# Nanobody Recognition of an MmcQ/YjbR Family Protein

The target was an MmcQ/YjbR family DNA-binding protein from Phyllobacteriaceae.

Target sequence: MMTEEDFRALALSMPQTVEDSHFDVADFRVGGHIFATFRTQDGRAVVKLSPEEQILFREQAEALFTPVPGSWGEKGWTMIALEKIEPDLLRQAMHLAWRSVAPRALL

Starting nanobody, numbered sequentially: EVQLVESGGGLVQAGESLRLSCAASGSIADAFSVGWYRQPPGKQREGVAAIFFLGNIAYAESVKGRFAISKANAKNTVYLQMNSLRPEDTAVYYCKVILESDYYWGQGTQVTVSS

Backbone model:
Amino acid sequence: MMTEEDFRALALSMPQTVEDSHFDVADFRVGGHIFATFRTQDGRAVVKLSPEEQILFREQAEALFTPVPGSWGEKGWTMIALEKIEPDLLRQAMHLAWRSVAPRALL
Amino acid sequence: EVQLVESGGGLVQAGESLRLSCAASGSIADAFSVGWYRQPPGKQREGVAAIFFLGNIAYAESVKGRFAISKANAKNTVYLQMNSLRPEDTAVYYCKVILESDYYWGQGTQVTVSS
């Protein structure tokens, strides 16, 4: 079971990541690009996967990875069931999300 | 690149209403967040209301029940309906649009509420 604090710490462990907050929503950015968000009100965690990665993670564990409704989900934005996900799987998803937007110089 | 233009500010009496508009030069349908912020005289800028990409709407506690945010994606416009205005609502109101890659701010519109 992963908490808000665990999700935040993991996101911030990615190189050059900064957090910003807008009301009860935190976003995590590298190079100005959002790759993960957390909504404190209901504990909603979201990461930016590619559409292909989203499919692969859902094939592995459909209950843990739910596409965001609409066009955002079609672009790969994916809700994470923090209460069920194992730390290593979250780390893998988070790292892929960070990589998808990280500046080339950091890769 | 998105340009934001606010309108609808002005001088009003306490208890009256105003409607602010924020016209965007580009699509806001794919915005991570669209919202309104304000800077009261001598204070730091604070959030007023926002709509997020998951559909949730947030309000500052001080404006709940009096203000309503909305957007019209077809017109690329964000609105703030401000009812039952109070002198403490006096501020410069800024529109903010958050995209996946960038933030954009409007230049602001002055709202002054006299007692």

All structures and binding changes described here were computed, and none was measured.

## Design 1: D30G

Asp30, in the nanobody's CDR1, only grazed target Ser71, Trp72 and Lys75. Predicted binding was diminished by D30G. The variant could not be placed reliably on the target, and such marginal contacts did not explain the loss. The starting sequence remained the template.

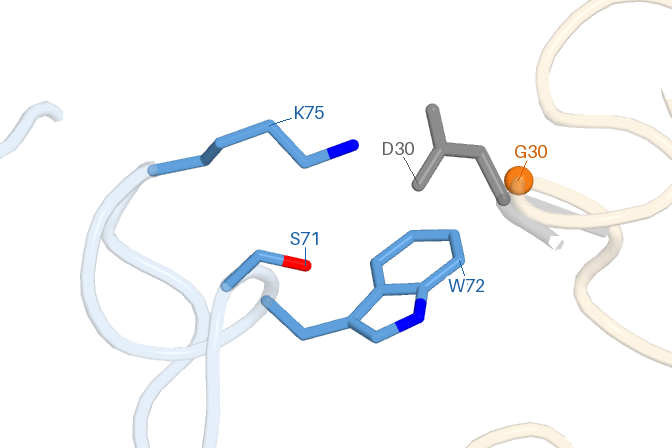
D30G near target Ser71, Trp72 and Lys75, with the old side chain gray, the new one orange and target residues blue. The close-ups each come from a single predicted structure, whose polar contacts are dashed; some don't hold up in repeat predictions, and the text doesn't count them.

## Design 2: F52G+F53K

In CDR2, Phe52 lay against target His22, Phe23 and Val25, and Phe53 against target Trp72. The computed outcome of F52G+F53K was a large loss of engagement, with no dependable binding mode. Removing both rings probably stripped away much hydrophobic contact, although their contributions could not be separated here. Neither change was kept.

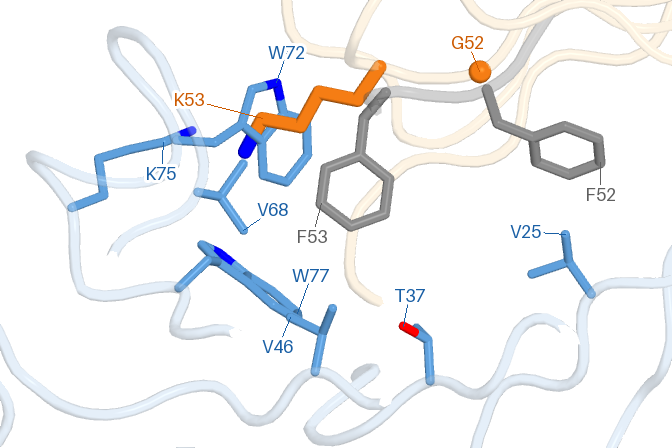
F52G+F53K laid onto the template's pose, near target Val25, Val68 and Trp72.

## Design 3: A50W

The methyl group of Ala50, in CDR2, met Phe23 in a target loop. Our model suggested that A50W hindered recognition, and it was set aside. The complex became uncertain, perhaps because an indole was too bulky for the space beside that ring.

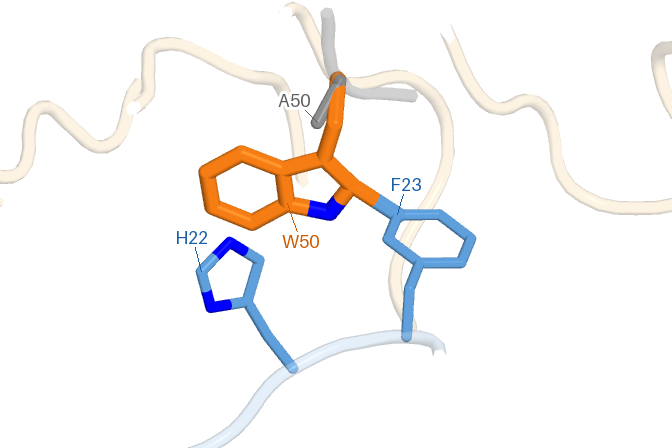
A50W beside target His22 and Phe23.

## Design 4: F32L

Phe32 of CDR1 rested on the target strand residues Ile34 and Thr37. Modelled binding was weakened by F32L, and the template stood. No convincing pose emerged. Leucine preserved hydrophobicity, so the size or flat shape of the ring may have mattered.

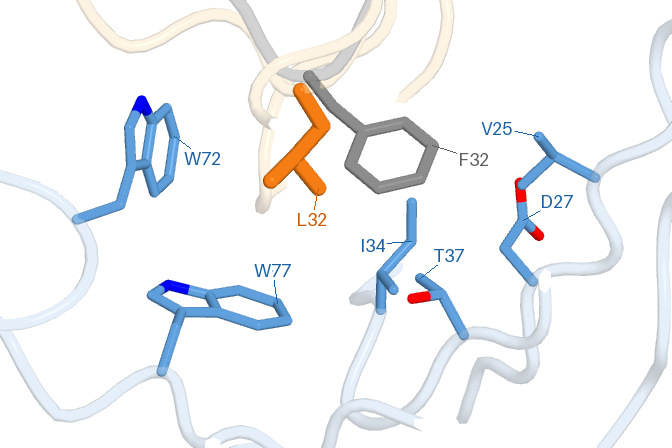
F32L near target Ile34, Thr37, Trp72 and Trp77.

## Design 5: I98P

Ile98, in CDR3, contacted target His22. The predicted result of I98P was a severe loss, and the change was dropped. The nanobody had no well-defined placement. Proline lacks an amide hydrogen and restricts the backbone, which may have distorted CDR3.

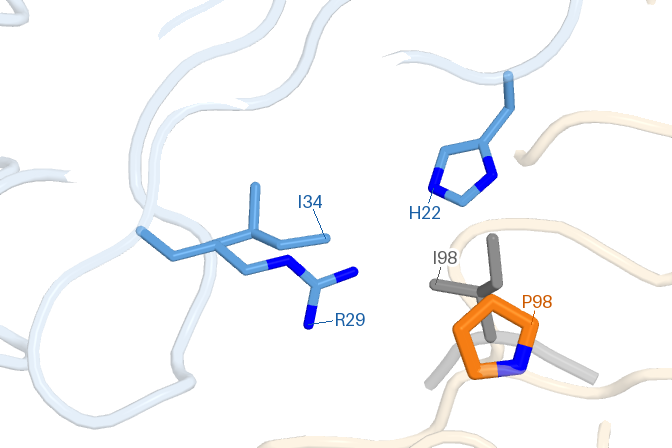
I98P near target His22, Arg29 and Ile34.

## Design 6: I98S

Here the Ile98 side chain that touched target His22 was exchanged for a small, polar one. The model indicated that I98S left recognition about the same, so the template kept isoleucine.

Ser98 only brushed target Asp20 and Arg29, and nanobody Phe52 lost contact with target His22 and Phe23. Meanwhile, nanobody Tyr37 reached His22, and nanobody Lys96 gained a hydrogen bond to His22 and a salt bridge with Asp20. These gains plausibly offset the losses.

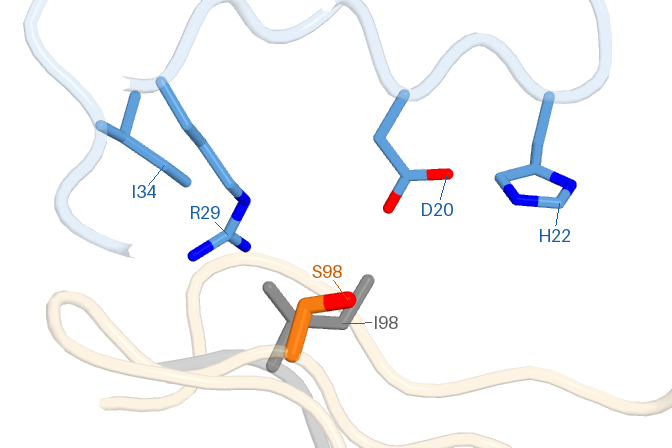
I98S near target Asp20, His22 and Arg29.

## Design 7: F53K

This design changed only Phe53, the CDR2 ring against Trp72 of a target helix. Predicted binding was sharply diminished by F53K, which was not retained. The pose was unresolved, and a flexible, charged chain was probably a poor partner for the indole. This change was thus damaging even without F52G.

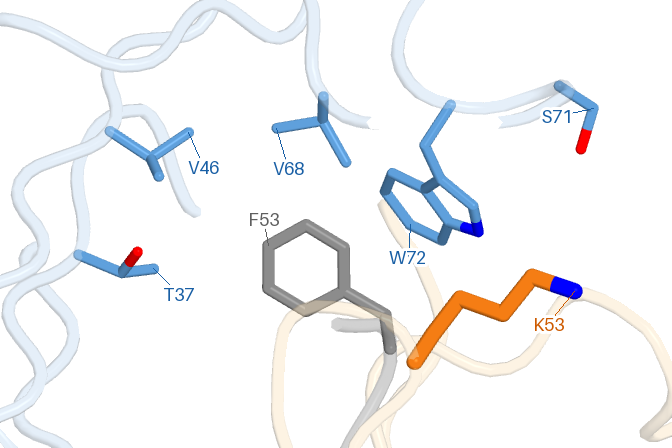
F53K near target Val46, Val68 and Trp72.

## Design 8: I98F

An aromatic ring replaced nanobody Ile98, the neighbor of target His22. The computed effect of I98F was a loss, leaving the template as it was. No reliable complex was obtained. Since serine had been tolerated, the position seemed to accept a smaller side chain more readily than a larger one.

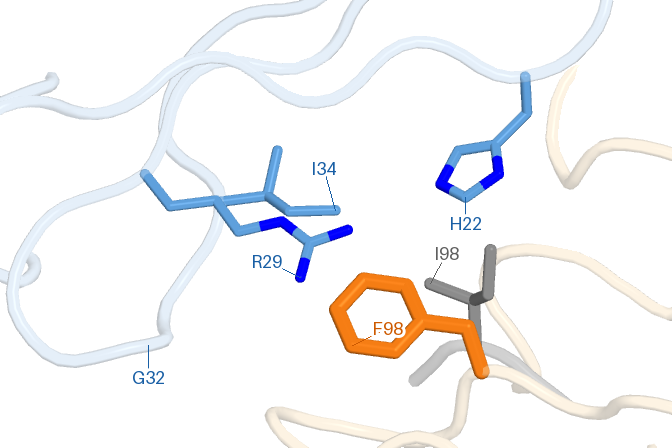
I98F near target His22, Arg29 and Ile34.

## Design 9: A58K

Ala58 of CDR2 sat against target Phe23. Our model suggested that A58K impaired recognition, and alanine stayed. The variant's placement was uncertain; a long, charged side chain may have fitted poorly at this close nonpolar contact.

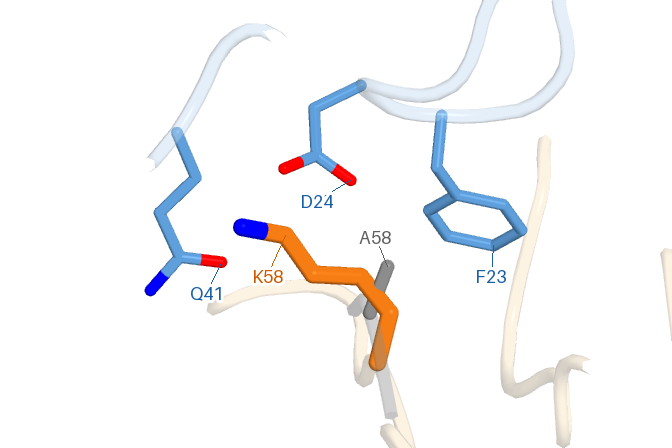
A58K near target Phe23, Asp24 and Gln41.

## Design 10: E100Y

Glu100 of CDR3 formed salt bridges with target Lys48 and Lys75 and lay against target Trp72 and Trp77. Its backbone was hydrogen-bonded to that of target Ile34. Binding was predicted to fall with E100Y, which was discarded. No trustworthy pose remained, probably because neutral tyrosine could not replace a carboxylate between the lysines.

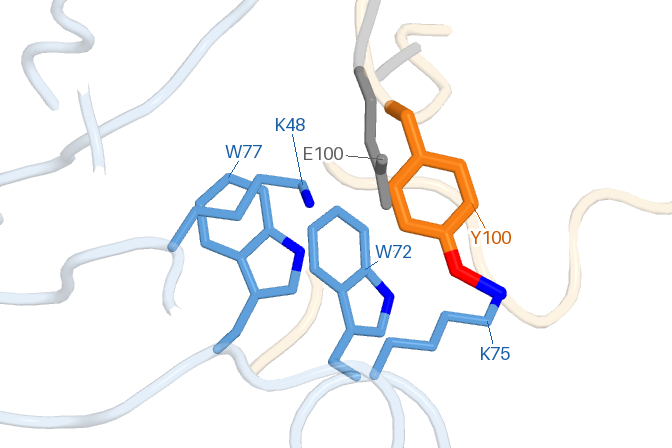
E100Y among target Lys48, Trp72, Lys75 and Trp77.

## Design 11: F32M

Methionine replaced nanobody Phe32, which contacted target Ile34 and Thr37. The modelled outcome of F32M was a large loss, so phenylalanine was retained. The binding mode was again undefined. As with leucine, a nonaromatic chain apparently could not reproduce the fit of the rigid ring.

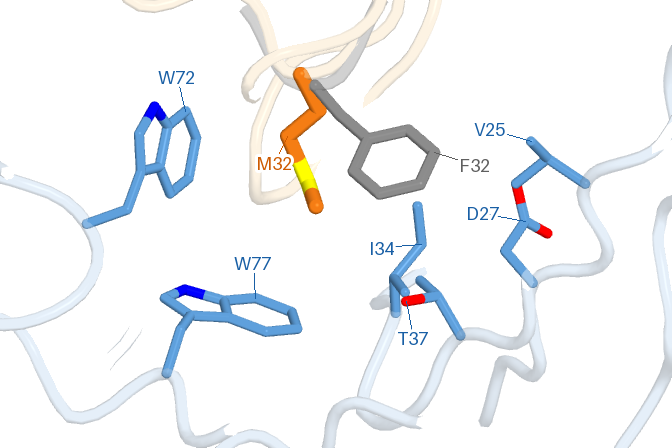
F32M near target Ile34, Thr37, Trp72 and Trp77.

## Design 12: E100D

This change shortened nanobody Glu100, the partner of target Lys48 and Lys75, while preserving its charge. The model indicated that E100D hindered recognition, and it was not adopted. The complex could not be modelled with confidence. Together with E100Y, this suggested that the site required both the charge and the reach of glutamate.

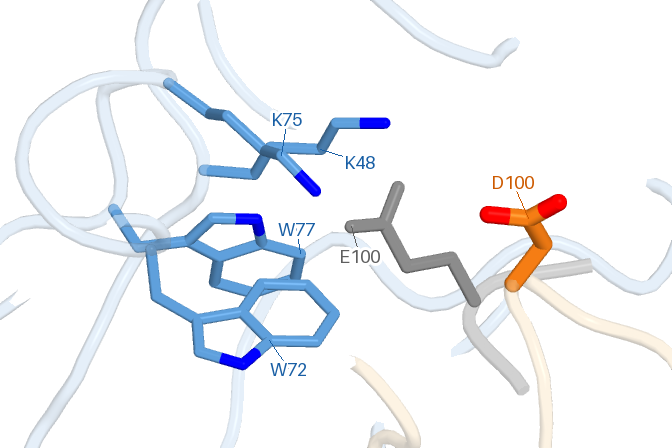
E100D among target Lys48, Trp72, Lys75 and Trp77.

## Design 13: F53I+S101H

Phe53 in CDR2 touched target Trp72, while Ser101 in CDR3 touched target His33. Predicted binding was greatly reduced by F53I+S101H, and neither change was carried forward. No clear pose was found. Loss of the ring, crowding by the new histidine, or both could have been responsible.

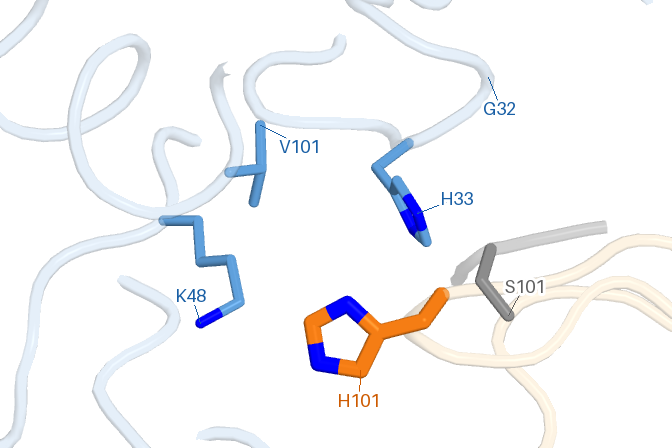
The S101H change near target Gly32, His33 and Lys48.

## Design 14: A58P

Proline replaced nanobody Ala58 next to target Phe23. The computed outcome of A58P was improved engagement, and this design became the template.

Pro58 maintained the Phe23 contact, and nanobody Leu54 gained one with target Arg39. Unlike lysine, proline offered a compact nonpolar surface suited to an aromatic face, and it may also have steadied the end of CDR2.

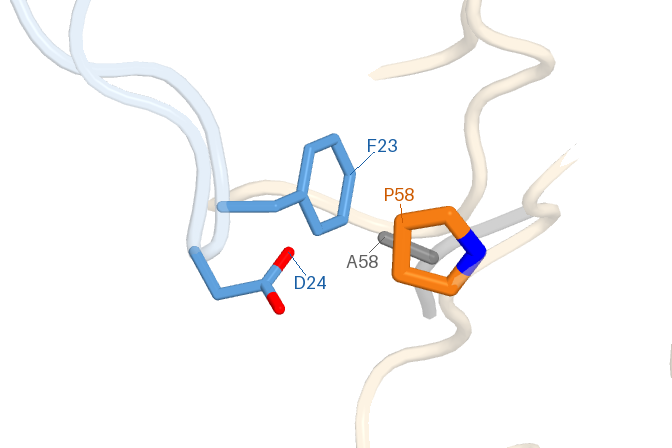
A58P beside target Phe23 and Asp24.

## Design 15: F32L

In the Pro58 template, nanobody Phe32 contacted target Trp72 and Trp77 as well as Ile34 and Thr37. Our model suggested that F32L strongly hindered recognition here, and the template stood. The variant lacked a dependable pose. The neighboring tryptophans offered a further likely reason for the aromatic preference at this position.

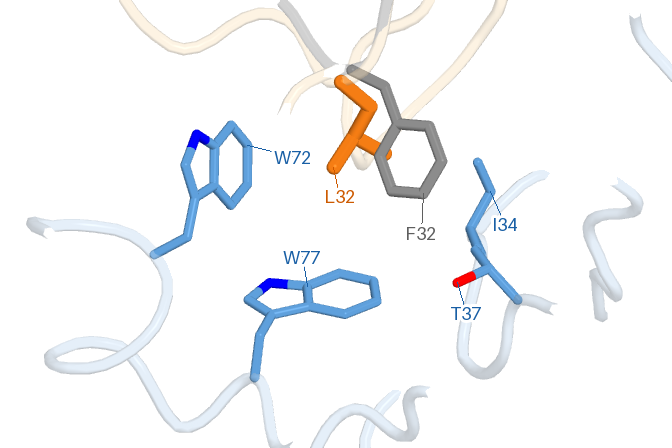
F32L among target Ile34, Thr37, Trp72 and Trp77.

## Design 16: D30S+L99M

Asp30 in CDR1 made glancing contact with target Ser71 and Trp72, as did Leu99 in CDR3 with target Arg29 and Ile34. Predicted binding was enhanced by D30S+L99M, and both changes entered the template.

Ser30 still skimmed Trp72, and Met99 made a backbone hydrogen bond to Arg29. Nanobody Phe32, Phe53 and Glu100 lost contact with target Thr37, Val68 and Trp72, respectively. The new bond may have helped, but these mixed shifts did not clearly explain the gain, and neither change could be credited alone.

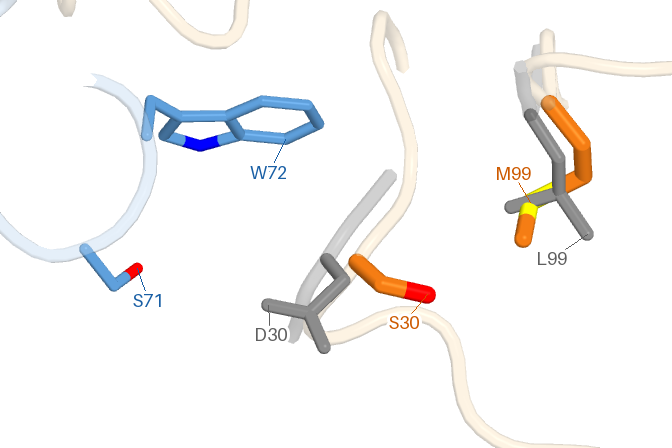
D30S+L99M, shown with target Ser71 and Trp72.

## Design 17: Y103D

Tyr103 of CDR3 hydrogen-bonded to target Asp20 and lay along target Arg29. The modelled outcome of Y103D was a large improvement, making this design the template.

Asp103 formed a salt bridge with Arg29, which apparently outweighed its nearness to the like-charged Asp20. Nanobody Tyr37 and Lys96 came to rest against target His22, and Phe32 regained target Thr37. The backbone hydrogen bonds from nanobody Met99 and Glu100 to Arg29 were lost, suggesting that the arginine was better served by a charged partner.

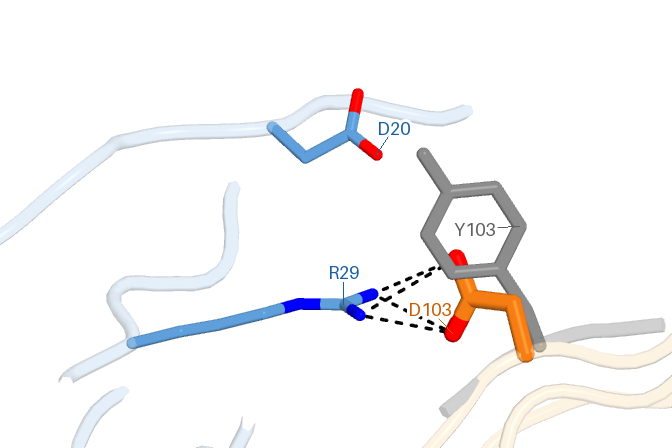
Y103D beside target Asp20 and Arg29.

## Design 18: S30G

Nanobody Ser30 had only a faint contact with target Trp72. The model indicated that S30G had essentially no effect on recognition, and serine was kept. Gly30 grazed the same residue, consistent with a peripheral role. The earlier loss with D30G therefore seemed to reflect that template rather than a general intolerance of glycine.

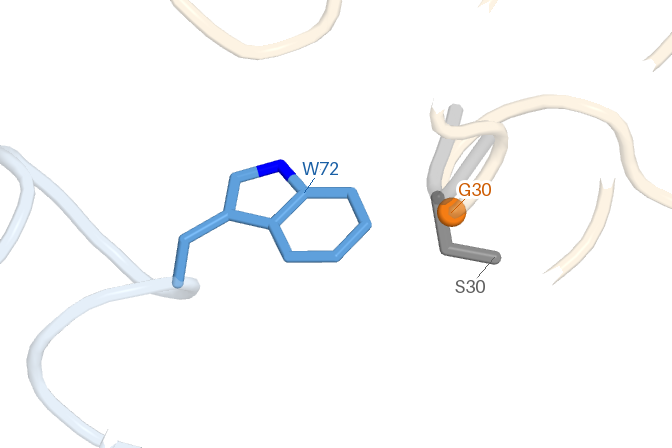
S30G beside target Trp72.

## Design 19: F52S

Nanobody Phe52 lay against target His22, Phe23 and Val25. Predicted binding was greatly diminished by F52S, and the template was unchanged.

Ser52 held no persistent target contact. Although nanobody Ser33 reached His22, Tyr37 lost its contact and Lys96 its hydrogen bond with that residue, and Phe32 parted from target Thr37. The ring probably both covered this patch and helped seat the surrounding interface.

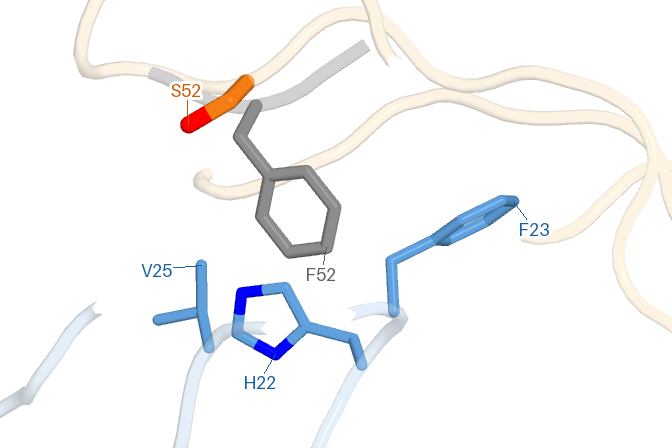
F52S beside target His22, Phe23 and Val25.

## The resulting nanobody

Design 17, carrying D30S+A58P+L99M+Y103D, was the best overall. It was predicted to bind far better than the starting nanobody, through a confidently modelled interface.

Final sequence: EVQLVESGGGLVQAGESLRLSCAASGSIASAFSVGWYRQPPGKQREGVAAIFFLGNIPYAESVKGRFAISKANAKNTVYLQMNSLRPEDTAVYYCKVIMESDDYWGQGTQVTVSS

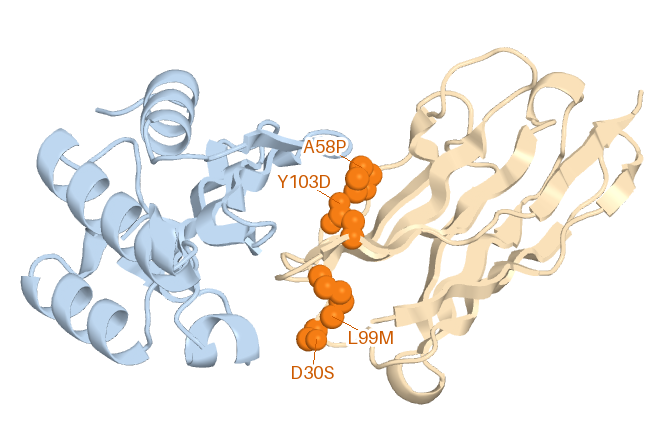
The whole final complex, with the target pale blue, the nanobody pale orange and side chains that differ from the start as orange spheres.

## What the target asked of a binder

The predictions favored an aromatic core in the nanobody: Phe32 against target Ile34, Thr37, Trp72 and Trp77; Phe52 against His22, Phe23 and Val25; and Phe53 against Val46 and Trp72. Beside target Phe23, they favored compact nonpolar residues, alanine at nanobody position 50 and proline at 58.

They also favored acidic CDR3 residues facing the target's basic groups, with Glu100 reaching Lys48 and Lys75, and Asp103 pairing with Arg29. Nanobody Tyr37 and Lys96 at target His22, and Leu54 and Asn56 at target Arg39, supported the modelled interface but were never varied. Position 30 was peripheral, and position 98 tolerated serine.

The changes to avoid, according to the predictions, were nonaromatic replacements for the core phenylalanines, bulk at 50 or 98, proline at 98, lysine at 58, and any shortening or neutralizing of Glu100.